# Changes to an antibody Fv against an HTH luxR-type protein

The target is an HTH luxR-type domain-containing protein from Anaerolineaceae.

Target sequence: MTQSCLQTTHRNSTLSPAKKTTLTRRQYQCLQLTAAGLTANAIAHRLEISERMVRAHLRDARLRLDARSTAEAVYLALKQNLLE

Starting VH and VL, each numbered sequentially: VH: QVQLVQSGAEVKKPGESVKVSCKASGYTFDYYEMHWVRQAPGQGLEWMGWIIPYDDATQYNEKFKGRVTITADKSTSTAYMELSSLRSEDTAVYYCARIYIALDYWGQGTTVTVSS VL: DIQMTQSPSSLSASVGDRVTITCKASQNIFKFLAWYQQKPGKAPKLLISSASSLQSGVPSRFSGSGSGTDFTLTISSLQPEDFATYFCQQGLGPRLTFGQGTKVEIK

Predicted complex (target, then binder):
């Protein structure tokens, strides 16, 4: 798994983000719908993309936000005013 | 500052093609969808399609499928929309617009007139 | 595709009036709704994203509300520069659709 070092690495909490991050529109949509309570399958249906693509967008959003989980990604995105 | 600058007005005859350019600056071109929207005289806004320059993924309005081609040149940060087999009802102003959450930056518009 | 229906198609109002424009989606679009203002000869200008989020530089007299299928744009006190055409737009699906527009004219 090419992400294994990222999955097992905990970010040092004393490091603050150096700059505001920007999500792609699909990353934004997938995070916003997750926050509204939709499953990946329901999101895939609504956006007319595959469930695999939904999971890829959520993974990429986590990486862009430096989040360990989708729940943390939603929280960080709300704090950074990237979501409503 | 984000800026989208479109190519100049075009006058075409029915059956010809037009290719409108949209040069982007002030942001990371590859990561944002570029949309094309047209407006016939006195009419509303009509969405034509989008491209993601990063991987050239596209989506088109079914009304235009087969006649519209949207492309992007990442090296020049320029998107293109080509509409073929022009008809008089294709007379419109054609806009490019970037999307993040919504279409937050628009080009100045390119008037395309199709007349016999 | 998701159809967007605006009401009214046009209205006449005076400076200082409260103006309300509605937009209805043919299916649940959550809060993926934007409002645009367009003046003659100009490109549309984004006013509101995510149903209620005011774009930077847009006067606070503009507000948006709603979720799901029913959305409203309100201008609390109409100013001379607000006479324009207003469009709603859904951004949920892979294909965008606009409402037909609402022209706000001086009475």
């Amino acid at each position: 798994m090419t992400q294994s070092c990222l999955q097992t690495t905990h970010r040092n909490s004393t490091l603050s983000p150096a700059k505001k991050t920007t999500l792609t529109r699909r990353q934004y949509q997938c995070l916003q719908l997750t926050a509204a309570g939709l499953t990946a399958n329901a999101i895939a249906h609504r956006l007319e993309i595959s469930e695999r693509m939904v999971r890829a967008h959520l993974r990429d959003a986590r990486l862009r936000l430096d989040a360990r989980s989708t729940a943390e990604a939603v929280y960080l995105a709300l704090k950074q005013n990237l979501l409503e | 500052q984000v800026q989208l600058v479109q190519s100049g007005a075009e006058v075409k005859k029915p059956g010809e093609s037009v290719k409108v350019s949209c040069k982007a600056s002030g942001y990371t071109f590859d990561y944002y969808e570029m949309h094309w929207v047209r407006q016939a005289p006195g009419q509303g806004l009509e969405w034509m399609g989008w491209i993601i320059p990063y991987d050239d993924a596209t989506q088109y309005n079914e009304k235009f499928k087969g006649r519209v081609t949207i492309t992007a040149d990442k090296s020049t940060s320029t998107a293109y929309m080509e509409l073929s087999s022009l008809r008089s009802e294709d007379t419109a102003v054609y806009y490019c617009a970037r999307i993040y959450i919504a279409l937050d930056y628009w080009g100045q518009g390119t008037t395309v007139t199709v007349s016999s | 595709d998701i159809q967007m229906t605006q009401s009214p198609s046009s209205l006449s109002a005076s400076v200082g009036d409260r103006v309300t424009i509605t937009c209805k989606a043919s299916q649940n679009i959550f809060k993926f709704l934007a409002w645009y203002q367009q003046k003659p000869g100009k490109a549309p200008k984004l006013l509101i994203s995510s149903a209620s989020s005011l774009q930077s530089g847009v006067p606070s007299r503009f507000s948006g509300s709603g979720s799901g299928t029913d959305f409203t744009l309100t201008i609390s006190s109409l100013q001379p520069e607000d006479f324009a055409t207003y469009f709603c737009q859904q951004g949920l699906g892979p294909r965008l659709t606009f409402g037909q527009g609402t022209k706000v004219e001086i009475k």

All structures and effects on binding described here were computed, not measured.

## Trial 1

VH Tyr100His + VL Gly91Arg changed both CDR3 loops. Tyr100 had rested against target Leu23, Thr24 and Tyr28, while the Gly91 backbone hydrogen-bonded to target Arg25 and Gln29. Predicted affinity decreased sharply, and the starting sequence remained the working design. No reliable pose emerged. Arginine might crowd and repel target Arg25, but neither change was tested alone.

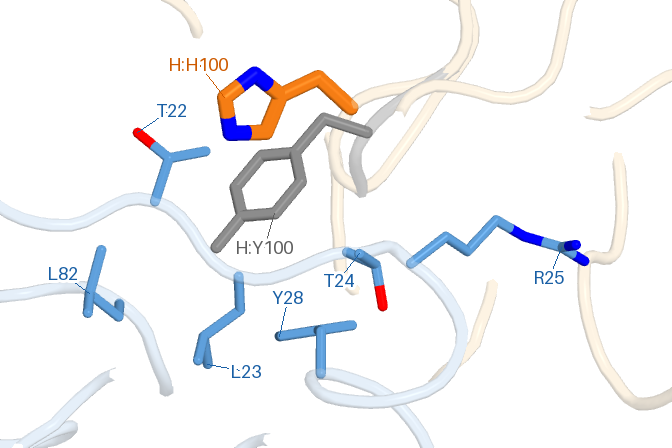
VH Tyr100His near target Leu23, Thr24 and Tyr28, overlaid on the earlier pose, with the old side chain gray, the new one orange and target residues blue. These views use one predicted model apiece and draw its polar contacts as dashes; some don't hold up in repeat predictions, and the text doesn't count them.

## Trial 2

In VL Phe30Thr + Gly91Glu, the glycine was replaced along with a ring that touched target Leu33, Leu38 and Arg46. The pair was predicted to be very damaging and was dropped. Its placement was uncertain. Threonine offers less hydrophobic surface, and position 91 may lack room for a side chain of either charge.

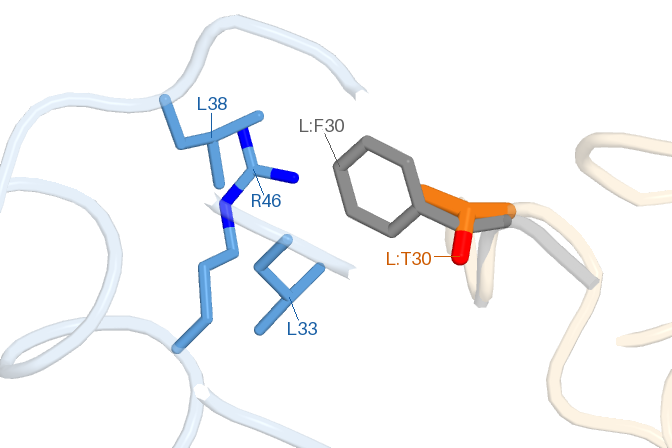
VL Phe30Thr overlaid on the earlier pose, beside target Leu33, Leu38 and Arg46.

## Trial 3

VL Phe32Glu + Gly91Asp introduced acids at the same glycine and at a ring lying against target Tyr28, Gln29, Gln32 and Leu33. This was a much poorer predicted binder and was discarded. No dependable pose was found, though burying charge against these uncharged helix residues would plausibly be costly.

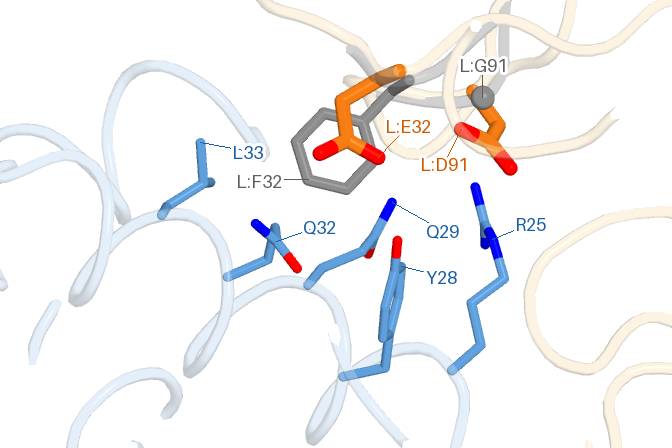
VL Phe32Glu + Gly91Asp overlaid on the earlier pose, with target Arg25, Tyr28, Gln29, Gln32 and Leu33.

## Trial 4

VH Trp50Gln + VL Phe30Met removed a tryptophan that grazed target Arg26 and the ring beside target Leu33, Leu38 and Arg46. Predicted affinity decreased, so neither was kept. The pose was unresolved, and either lost aromatic could have been responsible.

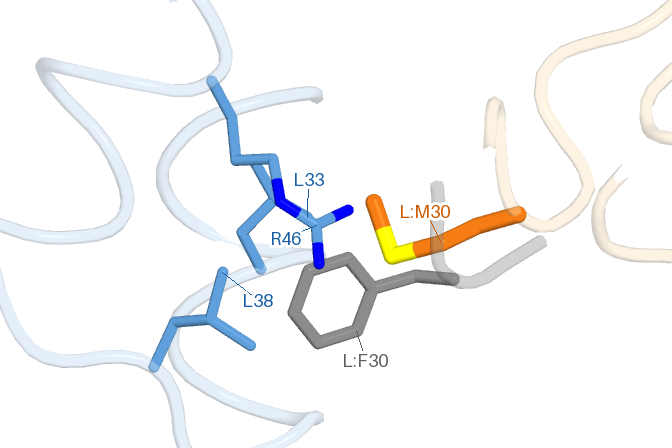
VL Phe30Met with target Leu33, Leu38 and Arg46.

## Trial 5

VH Tyr100Phe took the hydroxyl off the ring that met target Leu23, Thr24 and Tyr28. The change was predicted to be tolerated, with no clear gain, and was not adopted. In a shifted pose, Phe100 touched target Thr22 and Thr24, and its backbone hydrogen-bonded to that of target Arg25, while VH Glu33 stopped packing against Arg25. The hydroxyl appeared dispensable.

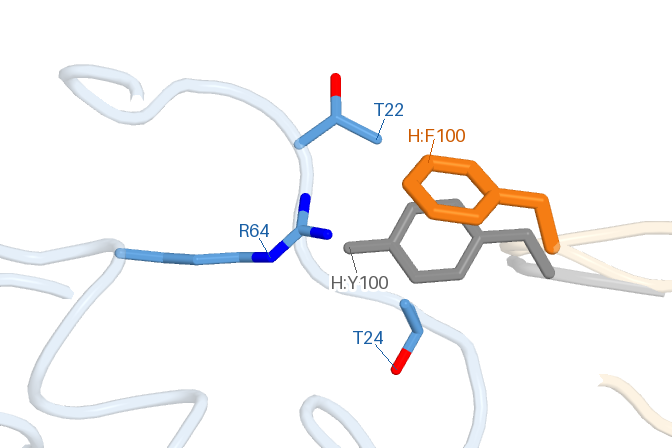
VH Tyr100Phe with target Thr22, Thr24 and Arg64, the old binder overlaid on the new pose.

## Trial 6

VL Asn28Trp enlarged a CDR-L1 residue that only brushed target Arg46. Predicted affinity increased, and this became the working design. Trp28 packed against Arg46, probably because a broad indole suits arginine's long, flat-ended side chain. VL Phe30 traded target Leu38 and Arg46 for Ala36. A backbone hydrogen bond from VL Gly93 to target Arg26 appeared, while that from VL Leu92 to target Gln29 disappeared.

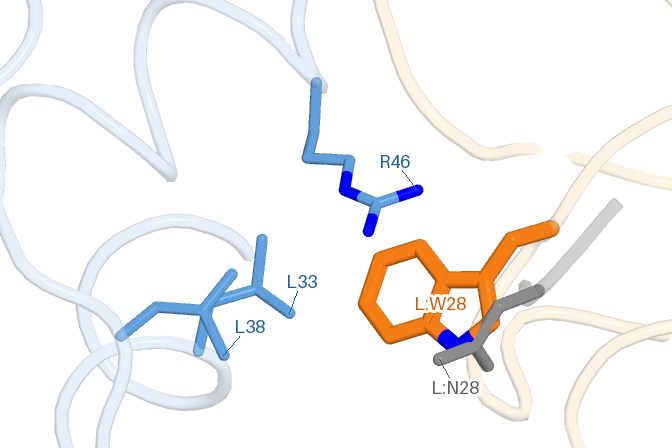
VL Asn28Trp with target Leu33, Leu38 and Arg46.

## Trial 7

VL Phe30Pro replaced the ring now resting on target Leu33 and Ala36. It was predicted to be severely damaging and was rejected. Proline scarcely reached Leu33, and VL Gly93 lost its bond to target Arg26. Together with the threonine and methionine variants, this suggested that the patch favors a large aromatic, although proline may also distort the loop.

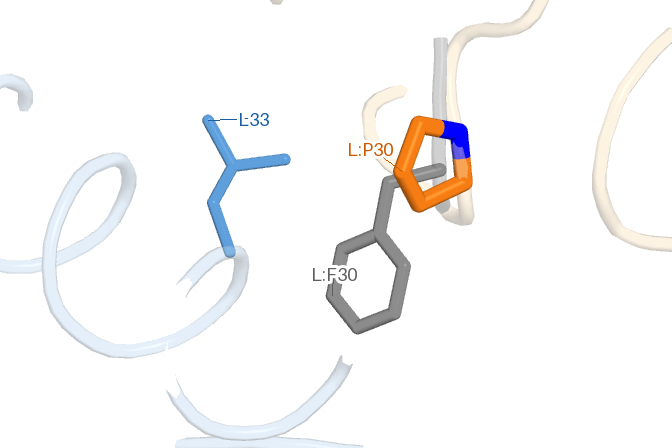
VL Phe30Pro beside target Leu33, the old binder overlaid on the new pose.

## Trial 8

VL Leu92Ile moved the branch point of a CDR-L3 side chain lying against target Leu47. The result was a better predicted binder and was carried forward. Ile92 still touched Leu47, while VH Tyr32 lost contact with target Thr22. These contacts did not explain the gain; branching nearer the backbone may have steadied the loop.

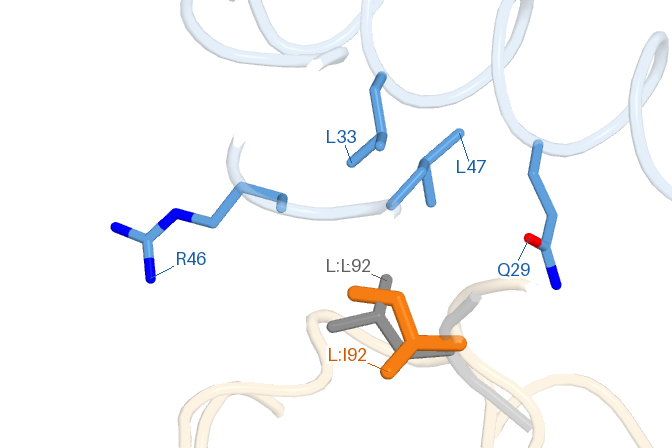
VL Leu92Ile with target Gln29, Leu33, Arg46 and Leu47.

## Trial 9

VL Phe32Leu + Gly93Gln altered the ring against target Tyr28, Gln29, Gln32 and Leu33, and a glycine whose backbone bonded to target Arg25 and Gln29. Predicted affinity fell steeply, leaving the working design unchanged. The pose shifted, with Leu32 only skimming Tyr28. Gln93 touched and hydrogen-bonded to target Glu48 but lacked glycine's backbone bonds. The new contacts apparently could not offset the combined losses.

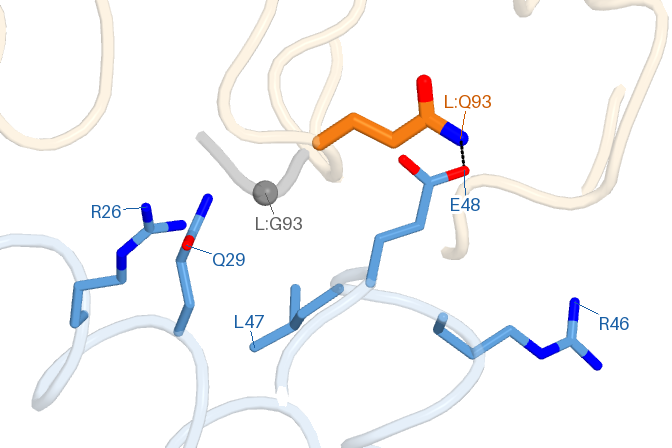
VL Gly93Gln with target Arg26, Gln29, Arg46, Leu47 and Glu48.

## Trial 10

VH Ile99Leu + VL Gly93Lys changed a side chain packed against target Arg25 and the glycine bonded to Arg25 and Gln29. The combination was predicted to be damaging and was set aside. Leu99 preserved its contact. Lys93 kept the Arg25 bond, lost the Gln29 bond and formed a salt bridge with target Glu48, while VL Arg95 lost its own bridge to Glu48. Lysine may therefore have merely displaced an existing partner.

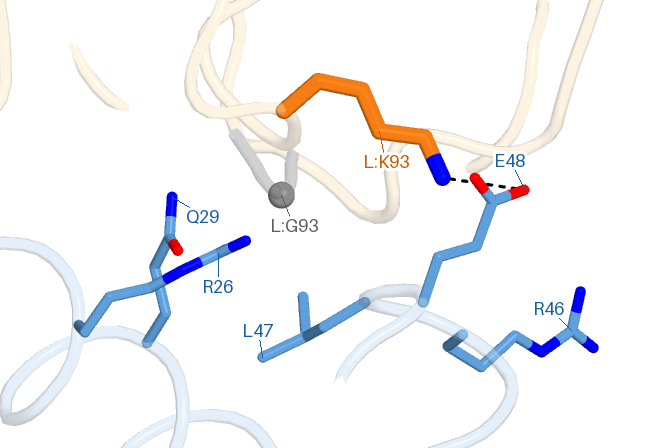
VL Gly93Lys near target Arg26, Gln29, Leu47 and Glu48.

## Trial 11

VL Gly93Asp changed that backbone-bonding glycine alone. It gave a poorer predicted binder and was not retained. Asp93 made only marginal contact with target Arg25, and both backbone bonds vanished, as did the bridge from VL Arg95 to target Glu48. New VH contacts did not compensate. Neutral, positive and negative replacements had all lost the Gln29 bond, suggesting that glycine's small size or flexibility mattered more than charge.

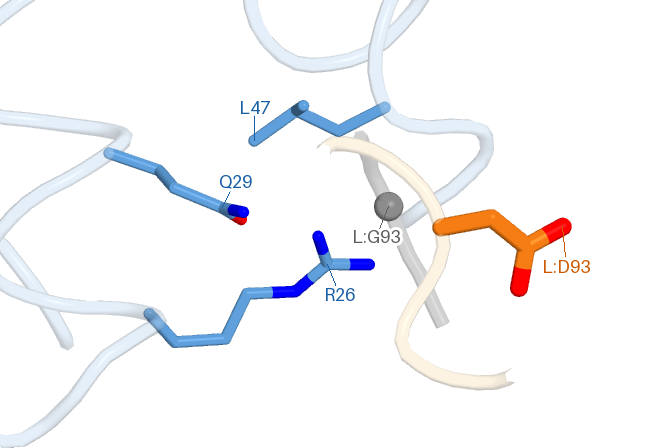
VL Gly93Asp with target Arg26, Gln29 and Leu47.

## Trial 12

VL Phe32Gln put an amide in place of the ring covering target Tyr28, Gln29, Gln32 and Leu33. A large decrease in predicted affinity followed, and phenylalanine stayed. The variant could not be placed reliably. This single change supported the inference from the glutamate and leucine variants that this helix face needs a broad aromatic surface.

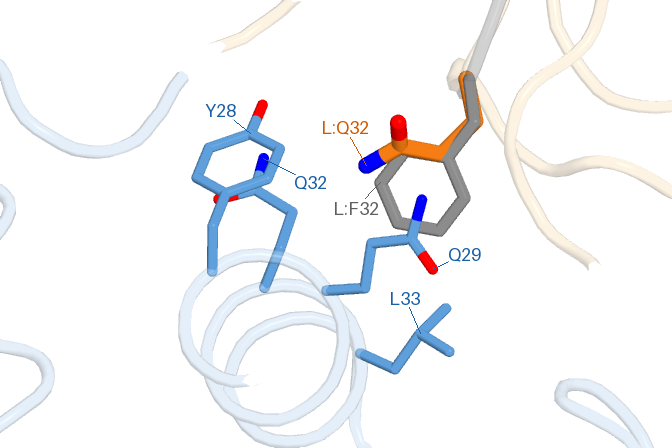
VL Phe32Gln overlaid on the earlier pose, with target Tyr28, Gln29, Gln32 and Leu33.

## Trial 13

VH Tyr31Phe + Ile101Tyr changed a CDR-H1 residue with no consistent target contact and a CDR-H3 residue touching target Tyr28. The pair was predicted to be advantageous, and both entered the working design. Tyr101 kept the Tyr28 contact, packed against target Leu82 and hydrogen-bonded to its backbone. Phe31 only grazed target Thr24, and VH Tyr100 exchanged target Leu23 for Thr22. Tyrosine's reach and hydroxyl offered a plausible explanation, though its contribution was not isolated.

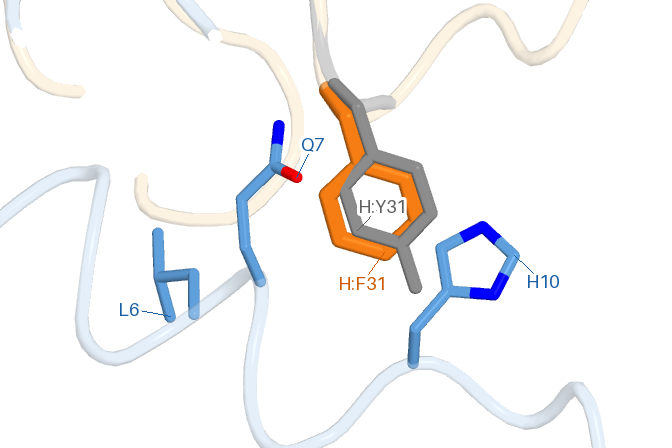
VH Tyr31Phe with target Leu6, Gln7 and His10, the old binder overlaid on the new pose.

## Trial 14

VL Ser53Arg + Pro94Gln replaced a CDR-L2 serine hydrogen-bonded to target Glu84 and a proline in faint contact with target Arg25, Arg26 and Leu47. Predicted affinity rose, and both changes were kept. Arg53 formed a salt bridge with Glu84, touched target Asn81 and bonded to the backbones of Asn81 and Leu83. A long, positive hydrogen-bond donor seemed well suited to this acidic chain end. Gln94 packed against target Ile49, and VH Ile52 gained contact with target Arg26, so either change could have helped.

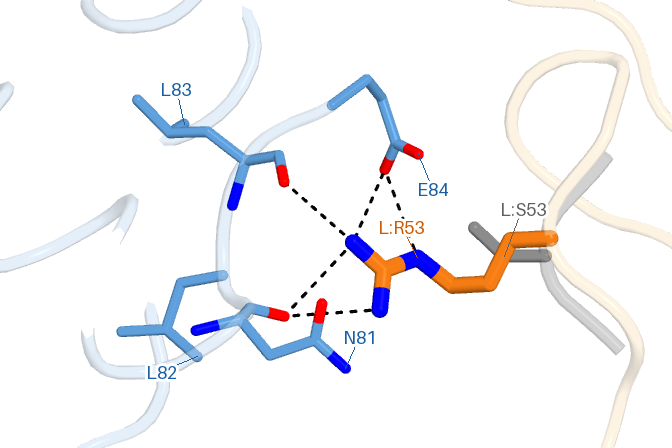
VL Ser53Arg with target Asn81, Leu82, Leu83 and Glu84.

## Trial 15

VL Gln94Gly removed the side chain resting on target Ile49. This was a far poorer predicted binder, so glutamine was retained. No trustworthy pose remained. Unlike proline or glutamine, glycine may have left CDR-L3 too flexible, especially next to Gly93, besides offering nothing to pack.

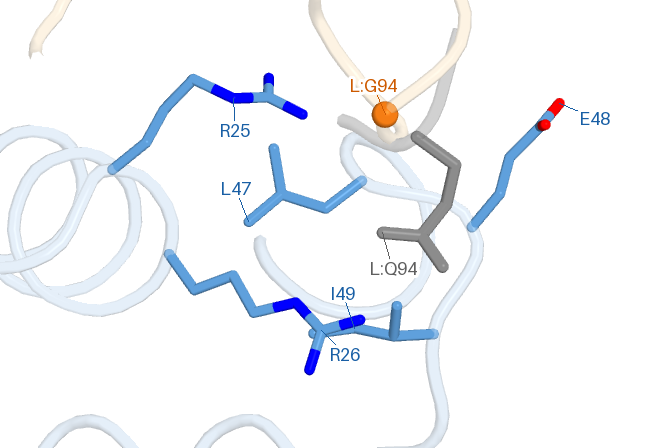
VL Gln94Gly overlaid on the earlier pose, near target Arg25, Leu47, Glu48 and Ile49.

## Trial 16

VH Tyr101Leu + VL Phe30Pro replaced the tyrosine engaging target Tyr28 and Leu82, and the phenylalanine against target Gln32, Leu33 and Ala36. Predicted affinity decreased greatly, and the pair was abandoned. In a shifted pose, Leu101 retained only Tyr28, Pro30 hardly met Leu33, and VL Trp28 stopped packing on target Arg46. Proline had already been very damaging alone in the predictions, so leucine's share was unclear.

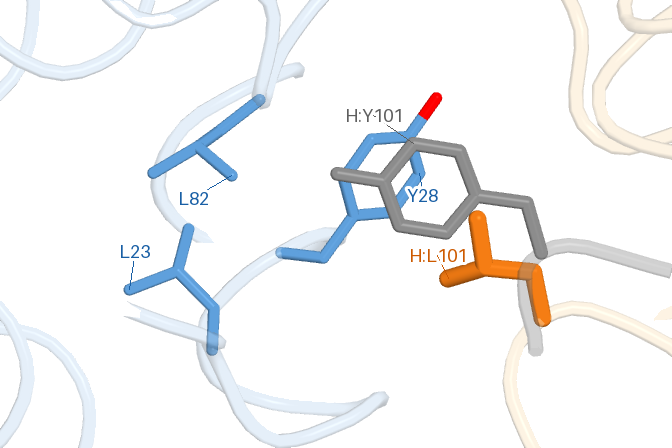
VH Tyr101Leu with target Leu23, Tyr28 and Leu82.

## Trial 17

VH Glu33Ser + VL Leu96Phe changed an acid salt-bridged to target Arg25 and a leucine at the edge of that arginine. The pair was predicted to be highly damaging and was not kept. Its pose was uncertain. Arg25 may have lost an important countercharge, been crowded by the new ring, or both.

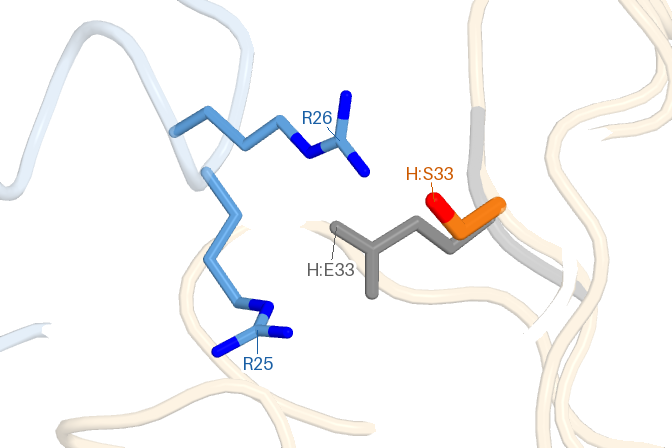
VH Glu33Ser overlaid on the earlier pose, with target Arg25 and Arg26.

## What the predictions favor

The best design came from trial 14 and carried VH Tyr31Phe + Ile101Tyr and VL Asn28Trp + Ser53Arg + Leu92Ile + Pro94Gln. It was a far better predicted binder than the start, with a confidently modelled interface.

Final sequences: VH: QVQLVQSGAEVKKPGESVKVSCKASGYTFDFYEMHWVRQAPGQGLEWMGWIIPYDDATQYNEKFKGRVTITADKSTSTAYMELSSLRSEDTAVYYCARIYYALDYWGQGTTVTVSS VL: DIQMTQSPSSLSASVGDRVTITCKASQWIFKFLAWYQQKPGKAPKLLISSASRLQSGVPSRFSGSGSGTDFTLTISSLQPEDFATYFCQQGIGQRLTFGQGTKVEIK

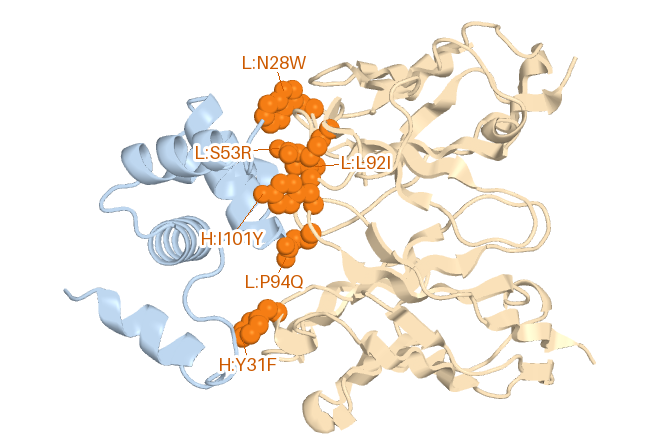
The final complex, with the target pale blue, the binder pale orange and side chains differing from the start as orange spheres.

The predictions favored aromatic coverage of the target surface from Tyr28 to Arg46: VL Phe32 against Tyr28, Gln29, Gln32 and Leu33, VL Phe30 against Gln32, Leu33 and Ala36, and VL Trp28 against Leu33, Leu38 and Arg46. Target Arg25 was met by an acid at VH 33, an aliphatic side chain at VH 99 and the backbones of VL Gly91 and Gly93, which also bonded to target Gln29. Nearby, VL Ile92 suited target Leu47, and VL Gln94 reached target Ile49.

At the target's C-terminus, the favored design used long hydrogen-bond donors, VH Tyr101 for Leu82 and positively charged VL Arg53 for Asn81, Leu83 and Glu84, although each arrived with another change. VH 100 accepted either tyrosine or phenylalanine.

The predictions argued against non-aromatic residues at VL 30 and 32, glycine at VL 94 and side chains at VL 93. On evidence from paired changes only, they also discouraged charged side chains at VL 91 and removing the acid at VH 33.